Designing a minibinder against glycine cleavage system H protein

An exposed β-strand poses a mixed chemical problem. A binder must pair with its backbone while accommodating the nonpolar, aromatic and charged side chains around it, and must compensate any polar group it removes from water. Such a site on the glycine cleavage system H protein from Mycoplasmatota was the target of a 77-residue minibinder. All structures and binding outcomes here were computed, and none was measured experimentally.

Target sequence: MKKIDNFLIIEKNGDIYTIYPSAELQDDIGTTGFLQYQKDKKHLKKGDLVLTIEASKAVLYVRTPISGTIIEINENAIKKPDLINSHLDNENWIVKLKDVNFEEFDILEDY

Starting binder: QLVDYVIGNLELGGYLYVAAVRDGDIRVYRSPVSDSPTTVVDFDEAEIVDGPDFTDLVAELVERARARGPRRLRLAQ

Here is the predicted structure of the unmutated complex.
Amino acid sequence: MKKIDNFLIIEKNGDIYTIYPSAELQDDIGTTGFLQYQKDKKHLKKGDLVLTIEASKAVLYVRTPISGTIIEINENAIKKPDLINSHLDNENWIVKLKDVNFEEFDILEDY
Amino acid sequence: QLVDYVIGNLELGGYLYVAAVRDGDIRVYRSPVSDSPTTVVDFDEAEIVDGPDFTDLVAELVERARARGPRRLRLAQ
């Protein structure tokens, strides 16, 4: 089940929620050269910063549209930032969350 | 349309500020922080910061970049 909120795609698989950049976001920002995940919080509230993306056309702050607990960040993208521009879901993903507030997810627009 | 590289970024006073090198010159851009999940400083659309605060903003943005380590933003094609 997939939702969209302002250029971010949110996919629910069982109890795991994954946030992706949309194709439009990838095109709008250009080639990603650097990204930095926030390190202050494991338990995110809706609106909390997830990462900053620095790219050839733009700099982007990404905030989570849903509350949840970080279980994984994309370590490969830290080493190779242009993975954020990949067309492959297993390469371009941003964060995986558990214990997500389902009501916050459920109200998002269907993708 | 592409910048050469990004020096750093800073959220201040409801804006996201970005210092970048474009065509060999340092530019400071800003956009308002959005209520939506993404805040974007688009280098073609964003306000260019000019005036008395420019030097202080550049100095702060450079200092934050040093704290993060070397920059490796890929140059335009």

In the starting model, the binder's fourth strand and its flanking loops ran along target residues K57 to R63. Below, target residues are always identified as such, and all others belong to the binder. Each variant was made from the best design so far, called the baseline, and compared with it.

1. The first mutation was F43->L, and predicted binding worsened greatly. F43, in the loop after the fourth strand, had rested against target S56, K57, A58 and V59 and formed a backbone hydrogen bond with target K57. With leucine, the binder could not be placed reliably. The smaller, branched side chain may have been a poor substitute for a broad ring, and F43 was retained.

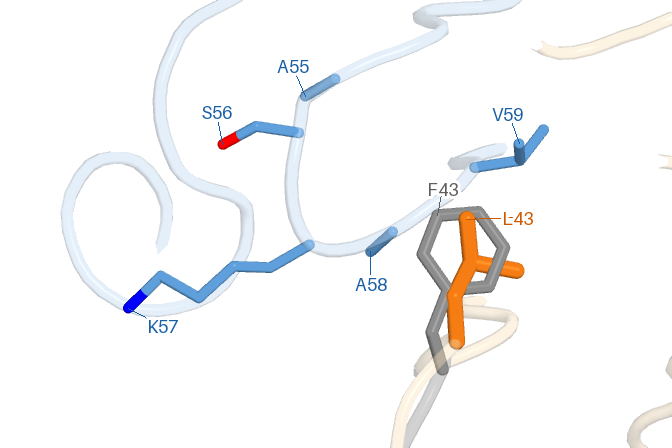
F43->L beside target A55 to V59, with the old side chain in gray, the new one in orange and target residues in blue. Only one of the repeated predictions is pictured each time, with dashes for its possible hydrogen bonds; only those that persist from model to model count as bonds in the text.

2. For variant P37->S, predicted affinity was similar to the baseline's. Proline, in the loop before the fourth strand, had touched target D5, N6, L8 and P65. Serine kept the contact with target P65 and a backbone bond to target R63, and added hydrogen bonds to target D5, while T38 gained one to the backbone of target N6. Polar bonding apparently just offset the lost packing, and the baseline stayed.

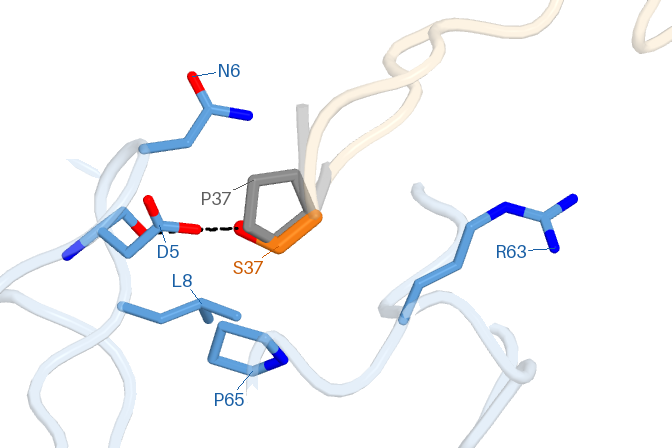
P37->S with target D5, N6, L8, R63 and P65.

3. The variant combining P37->S and T39->D was a stronger predicted binder than the baseline. S37 again bonded to target D5. In the fourth strand, D39 preserved backbone pairing with target Y61, packed against that residue, and replaced threonine's hydrogen bond to target R63 with a salt bridge. Since serine alone had been neutral, pairing a carboxylate with arginine plausibly helped, at least alongside serine. Both mutations were carried forward.

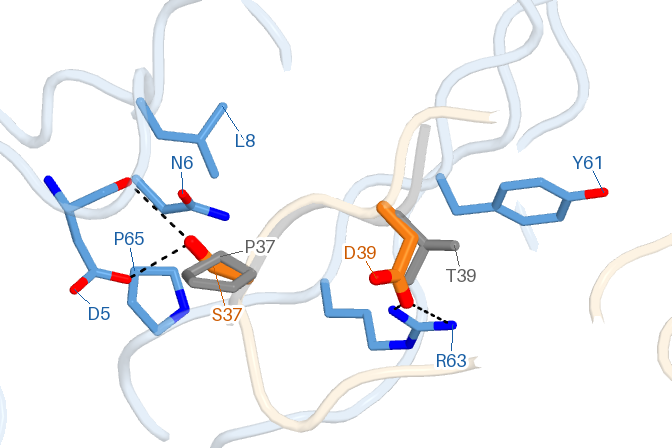
P37->S and T39->D with target D5, N6, L8, Y61, R63 and P65.

4. Benchmarked against the baseline, D42->E with F43->A ranked far lower for predicted binding. D42, in the fourth strand, had only grazed target K57 and A58, whereas F43 had packed along that turn. No dependable complex emerged. Reducing the ring to a methyl group was a likely cause, although the longer acid's effect was not separated from it. Neither mutation was kept.

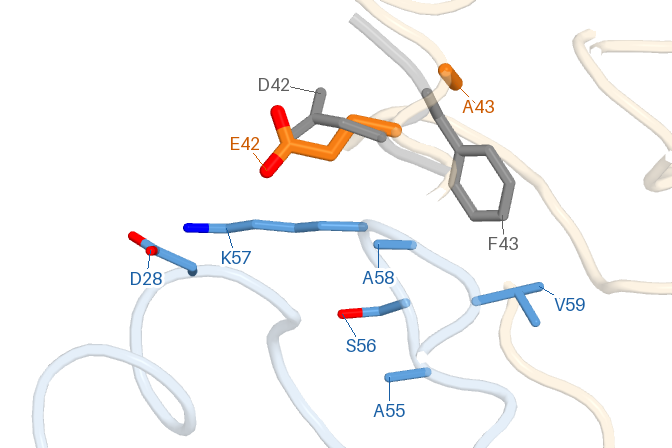
D42->E and F43->A with target D28 and A55 to V59.

5. Introducing N9->M and F43->D sharply decreased predicted affinity. N9, in the first strand, had hydrogen-bonded to target E54 and Y61, a role for which methionine is poorly equipped. Aspartate put a small, charged group where the F43 ring had packed. Either change could have hurt, but the modelled arrangement was too uncertain to show how, and both were dropped.

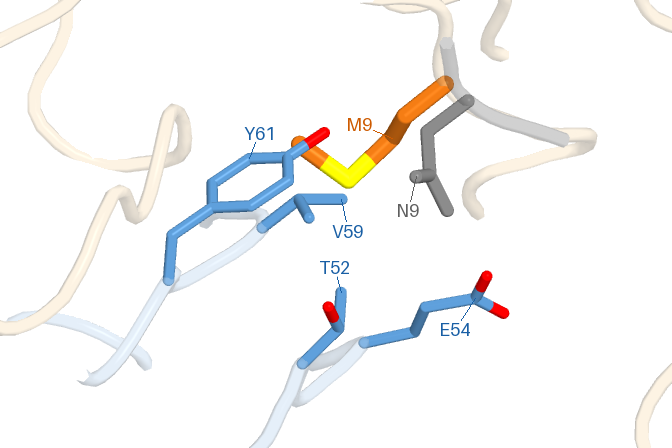
N9->M near target T52, E54, V59 and Y61, with the variant laid onto the earlier design's pose.

6. D35->P was predicted to leave binding about as it was. Neither residue made lasting contact with the target from this loop position. Packing shifted elsewhere, with T38 reaching target L25 and N9 easing off target Y61, among other changes. The loop seemed to tolerate a stiffer, uncharged residue without profiting from it, so D35 remained.

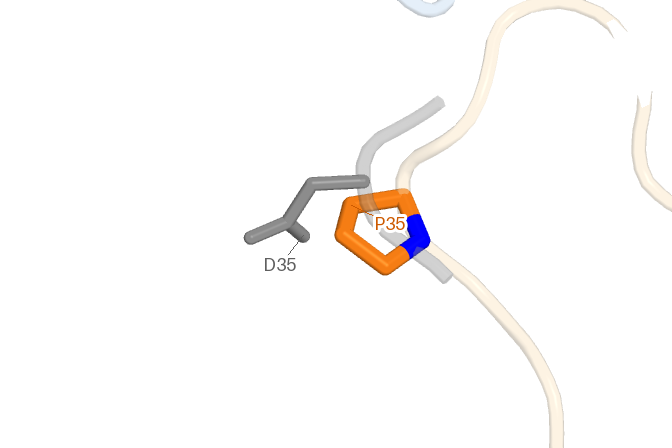
D35->P, with no target residue near enough to draw.

7. With F43->L and R71->K together, predicted binding worsened. L43 kept the backbone bond to target K57 and packed against target K57 and A58, but lacked the ring's contacts with target S56 and V59. Loop residue R71 had only brushed target F34, and lysine found no consistent partner. Reduced coverage at position 43 offered an explanation consistent with variant 1, though lysine's share was unknown. The baseline stood.

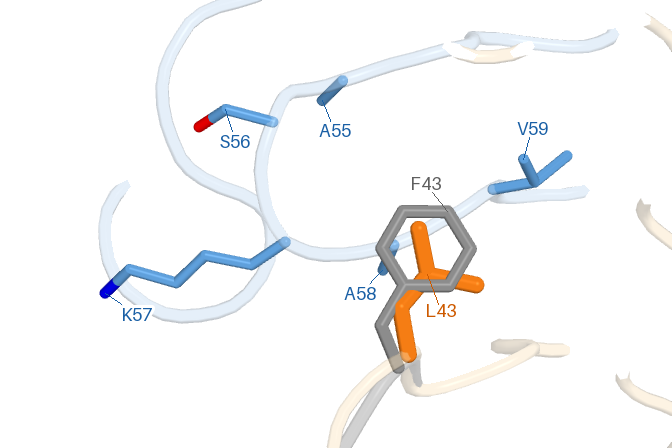
F43->L with target A55, S56, K57, A58 and V59.

8. For the variant pairing N9->W with T38->N, predicted affinity was far lower. T38, in the fourth strand, had bonded to the backbone of target N6 while nestling against target L8 and L60. Asparagine lacks threonine's methyl group for such nonpolar neighbours, and tryptophan might have crowded the site where N9 met target E54 and Y61. Without a trustworthy docked structure, these remained conjectures. Both mutations were discarded.

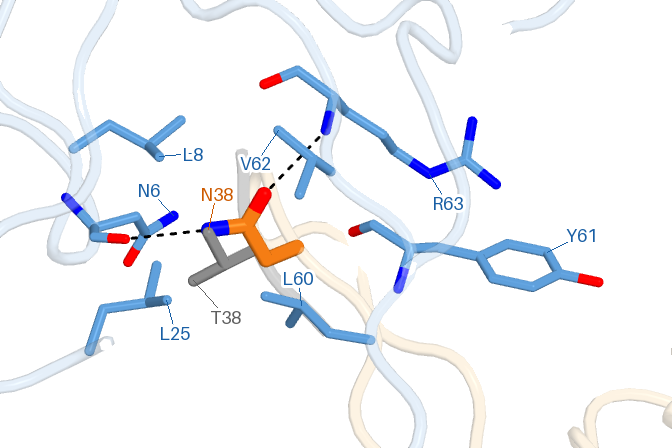
T38->N among target N6, L8, L25 and L60 to R63.

9. The D25->E variant was essentially no different from the baseline in predicted binding. This third-strand position had no persistent target contact with either residue. Lengthening the side chain while preserving its charge presumably changed little that the target could sense, and D25 stayed.

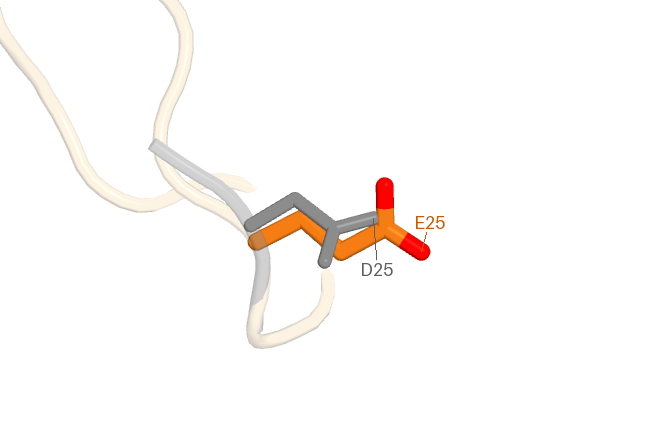
D25->E, with no target residue within drawing range.

10. Compared with the baseline, S34->T ranked about equally for predicted binding. Both residues merely skimmed target R63 from the loop before the fourth strand, so the added methyl group apparently had little to pack against. L2 picked up contact with target K57 without evident benefit, and the mutation was not adopted.

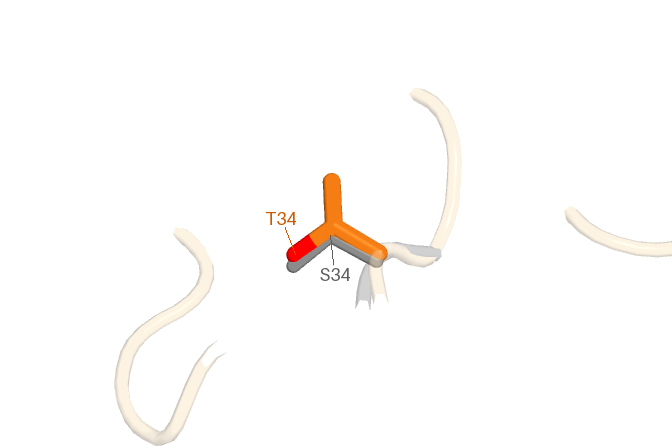
S34->T, with no target residue close enough to appear.

11. Introducing S37->P greatly decreased predicted affinity. Proline kept the backbone bond to target R63 and touched target N6 and P65, but the hydrogen bonds to target D5 vanished, as proline has neither a hydroxyl nor a backbone NH to donate. The same two residues had been interchangeable in variant 2, when position 39 was threonine. Serine's value therefore seemed to depend on D39, perhaps because the two together settled this segment beside target R63. S37 was retained.

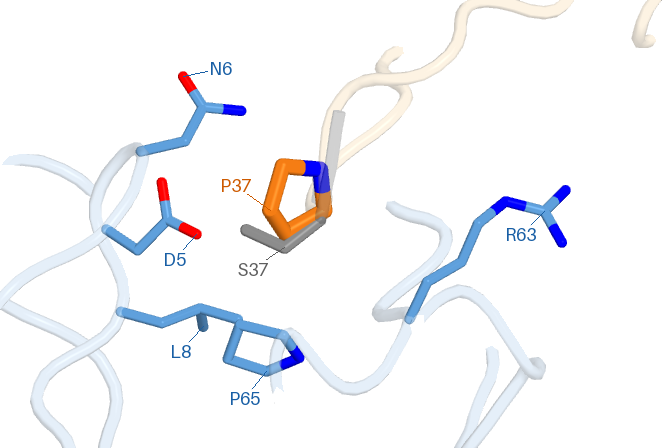
S37->P with target D5, N6, L8, R63 and P65.

12. T38->Y was expected to weaken binding severely. Tyrosine lay against target N6, F7 and L60, but gave up threonine's contact with target L8 and its bond to the backbone of target N6. S36 also lost its hydrogen bond to target N6. The ring was probably too large for a niche that suited a short, branched alcohol, and T38 stayed.

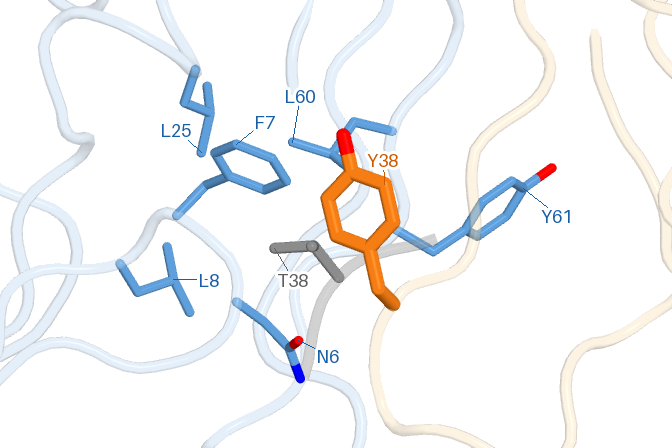
T38->Y among target N6, F7, L8, L25, L60 and Y61.

13. The next mutation was L16->H, and predicted binding improved. Both side chains leaned on target Y61 from the second strand. Elsewhere, L2, V3 and T38 gained packing with target K57, S56 and L25 respectively, while S36 lost its bond to target N6. A flat, polar imidazole may have suited the tyrosine better than leucine did. The contacts alone did not explain the gain, however, since the same additional packing had appeared in neutral variant 6. H16 joined the baseline.

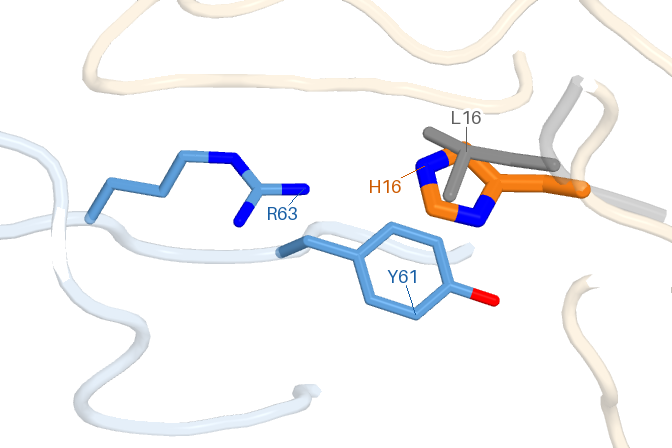
L16->H beside target Y61 and R63.

14. For variant D39->R with F43->Y, predicted affinity was much lower. R39 maintained backbone pairing with target Y61, but lost the salt bridge to target R63, whose charge it now shared. Y43 preserved the ring's packing and added hydrogen bonds to the backbone of target A55 and A58. Meanwhile, N9 lost its bond to target Y61, and L2 and V3 lost some packing. Charge reversal seemed the likelier cause, but tyrosine was not tested alone. Neither was carried forward.

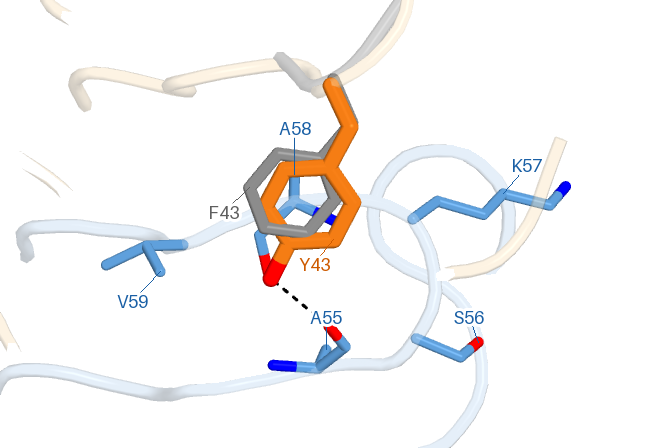
F43->Y beside target A55 to V59.

15. The N9->H variant was about level with the baseline in predicted binding. Histidine preserved the hydrogen bonds to target E54 and Y61 and extended its packing to target T52, E54 and V59. This suggested that suitable polar bonding mattered more here than extra surface, a reading compatible with the methionine and tryptophan variants, though each carried another mutation. N9 remained.

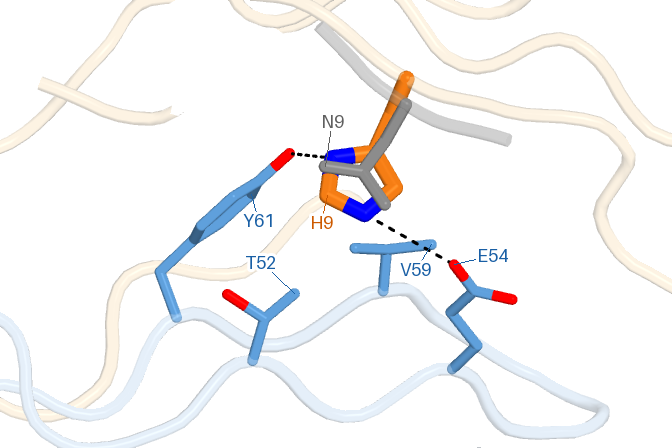
N9->H with target T52, E54, V59 and Y61.

16. Set against the baseline, H16->R with D39->T ranked far lower for predicted binding. R16 still touched target Y61 but brought positive charge close to target R63. T39 retained backbone pairing but could not form the salt bridge, and T38 lost contact with target L25. Added repulsion and lost attraction may both have contributed, and the baseline was kept.

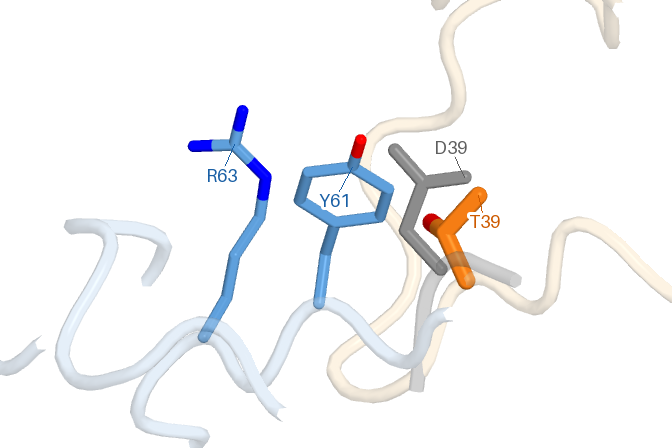
D39->T beside target Y61 and R63.

The best design overall was variant 13, which carried L16->H, P37->S and T39->D and ranked far above the starting binder in predicted binding.

Final binder: QLVDYVIGNLELGGYHYVAAVRDGDIRVYRSPVSDSSTDVVDFDEAEIVDGPDFTDLVAELVERARARGPRRLRLAQ

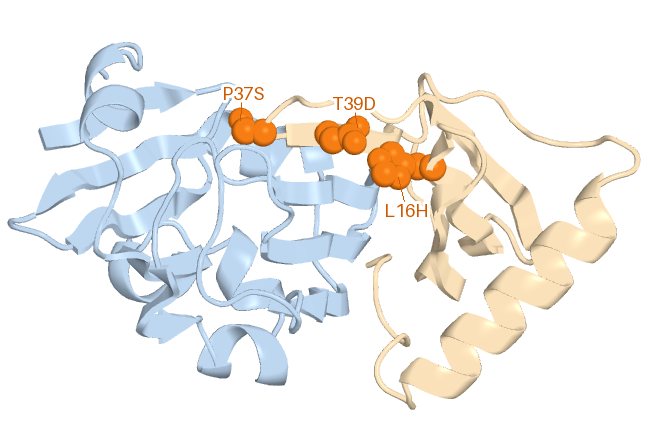
The whole final complex, with the target in pale blue, the binder in pale orange and the side chains changed by L16->H, P37->S and T39->D as orange spheres.

The predictions favored an interface built on backbone pairing, with binder residues 37, 39, 41 and 43 bonded to target R63, Y61, V59 and K57 respectively. At one end, they favored serine at 37 bonding to target D5, together with aspartate at 39 opposite target R63. Between these, a compact threonine at 38 served both the backbone of target N6 and the nearby target leucines. At the other end, phenylalanine at 43 covered the turn from target S56 to V59.

Beside this strand, the predictions preferred histidine to leucine at 16, against target Y61, and accepted asparagine or histidine at 9 for bonding to target E54 and Y61. They disfavored smaller, nonaromatic residues at 43, a bulky ring at 38, proline at 37 alongside D39, and combinations that removed the acid and brought positive charge toward target R63. The mutations tried at peripheral positions 25, 34 and 35 made little predicted difference.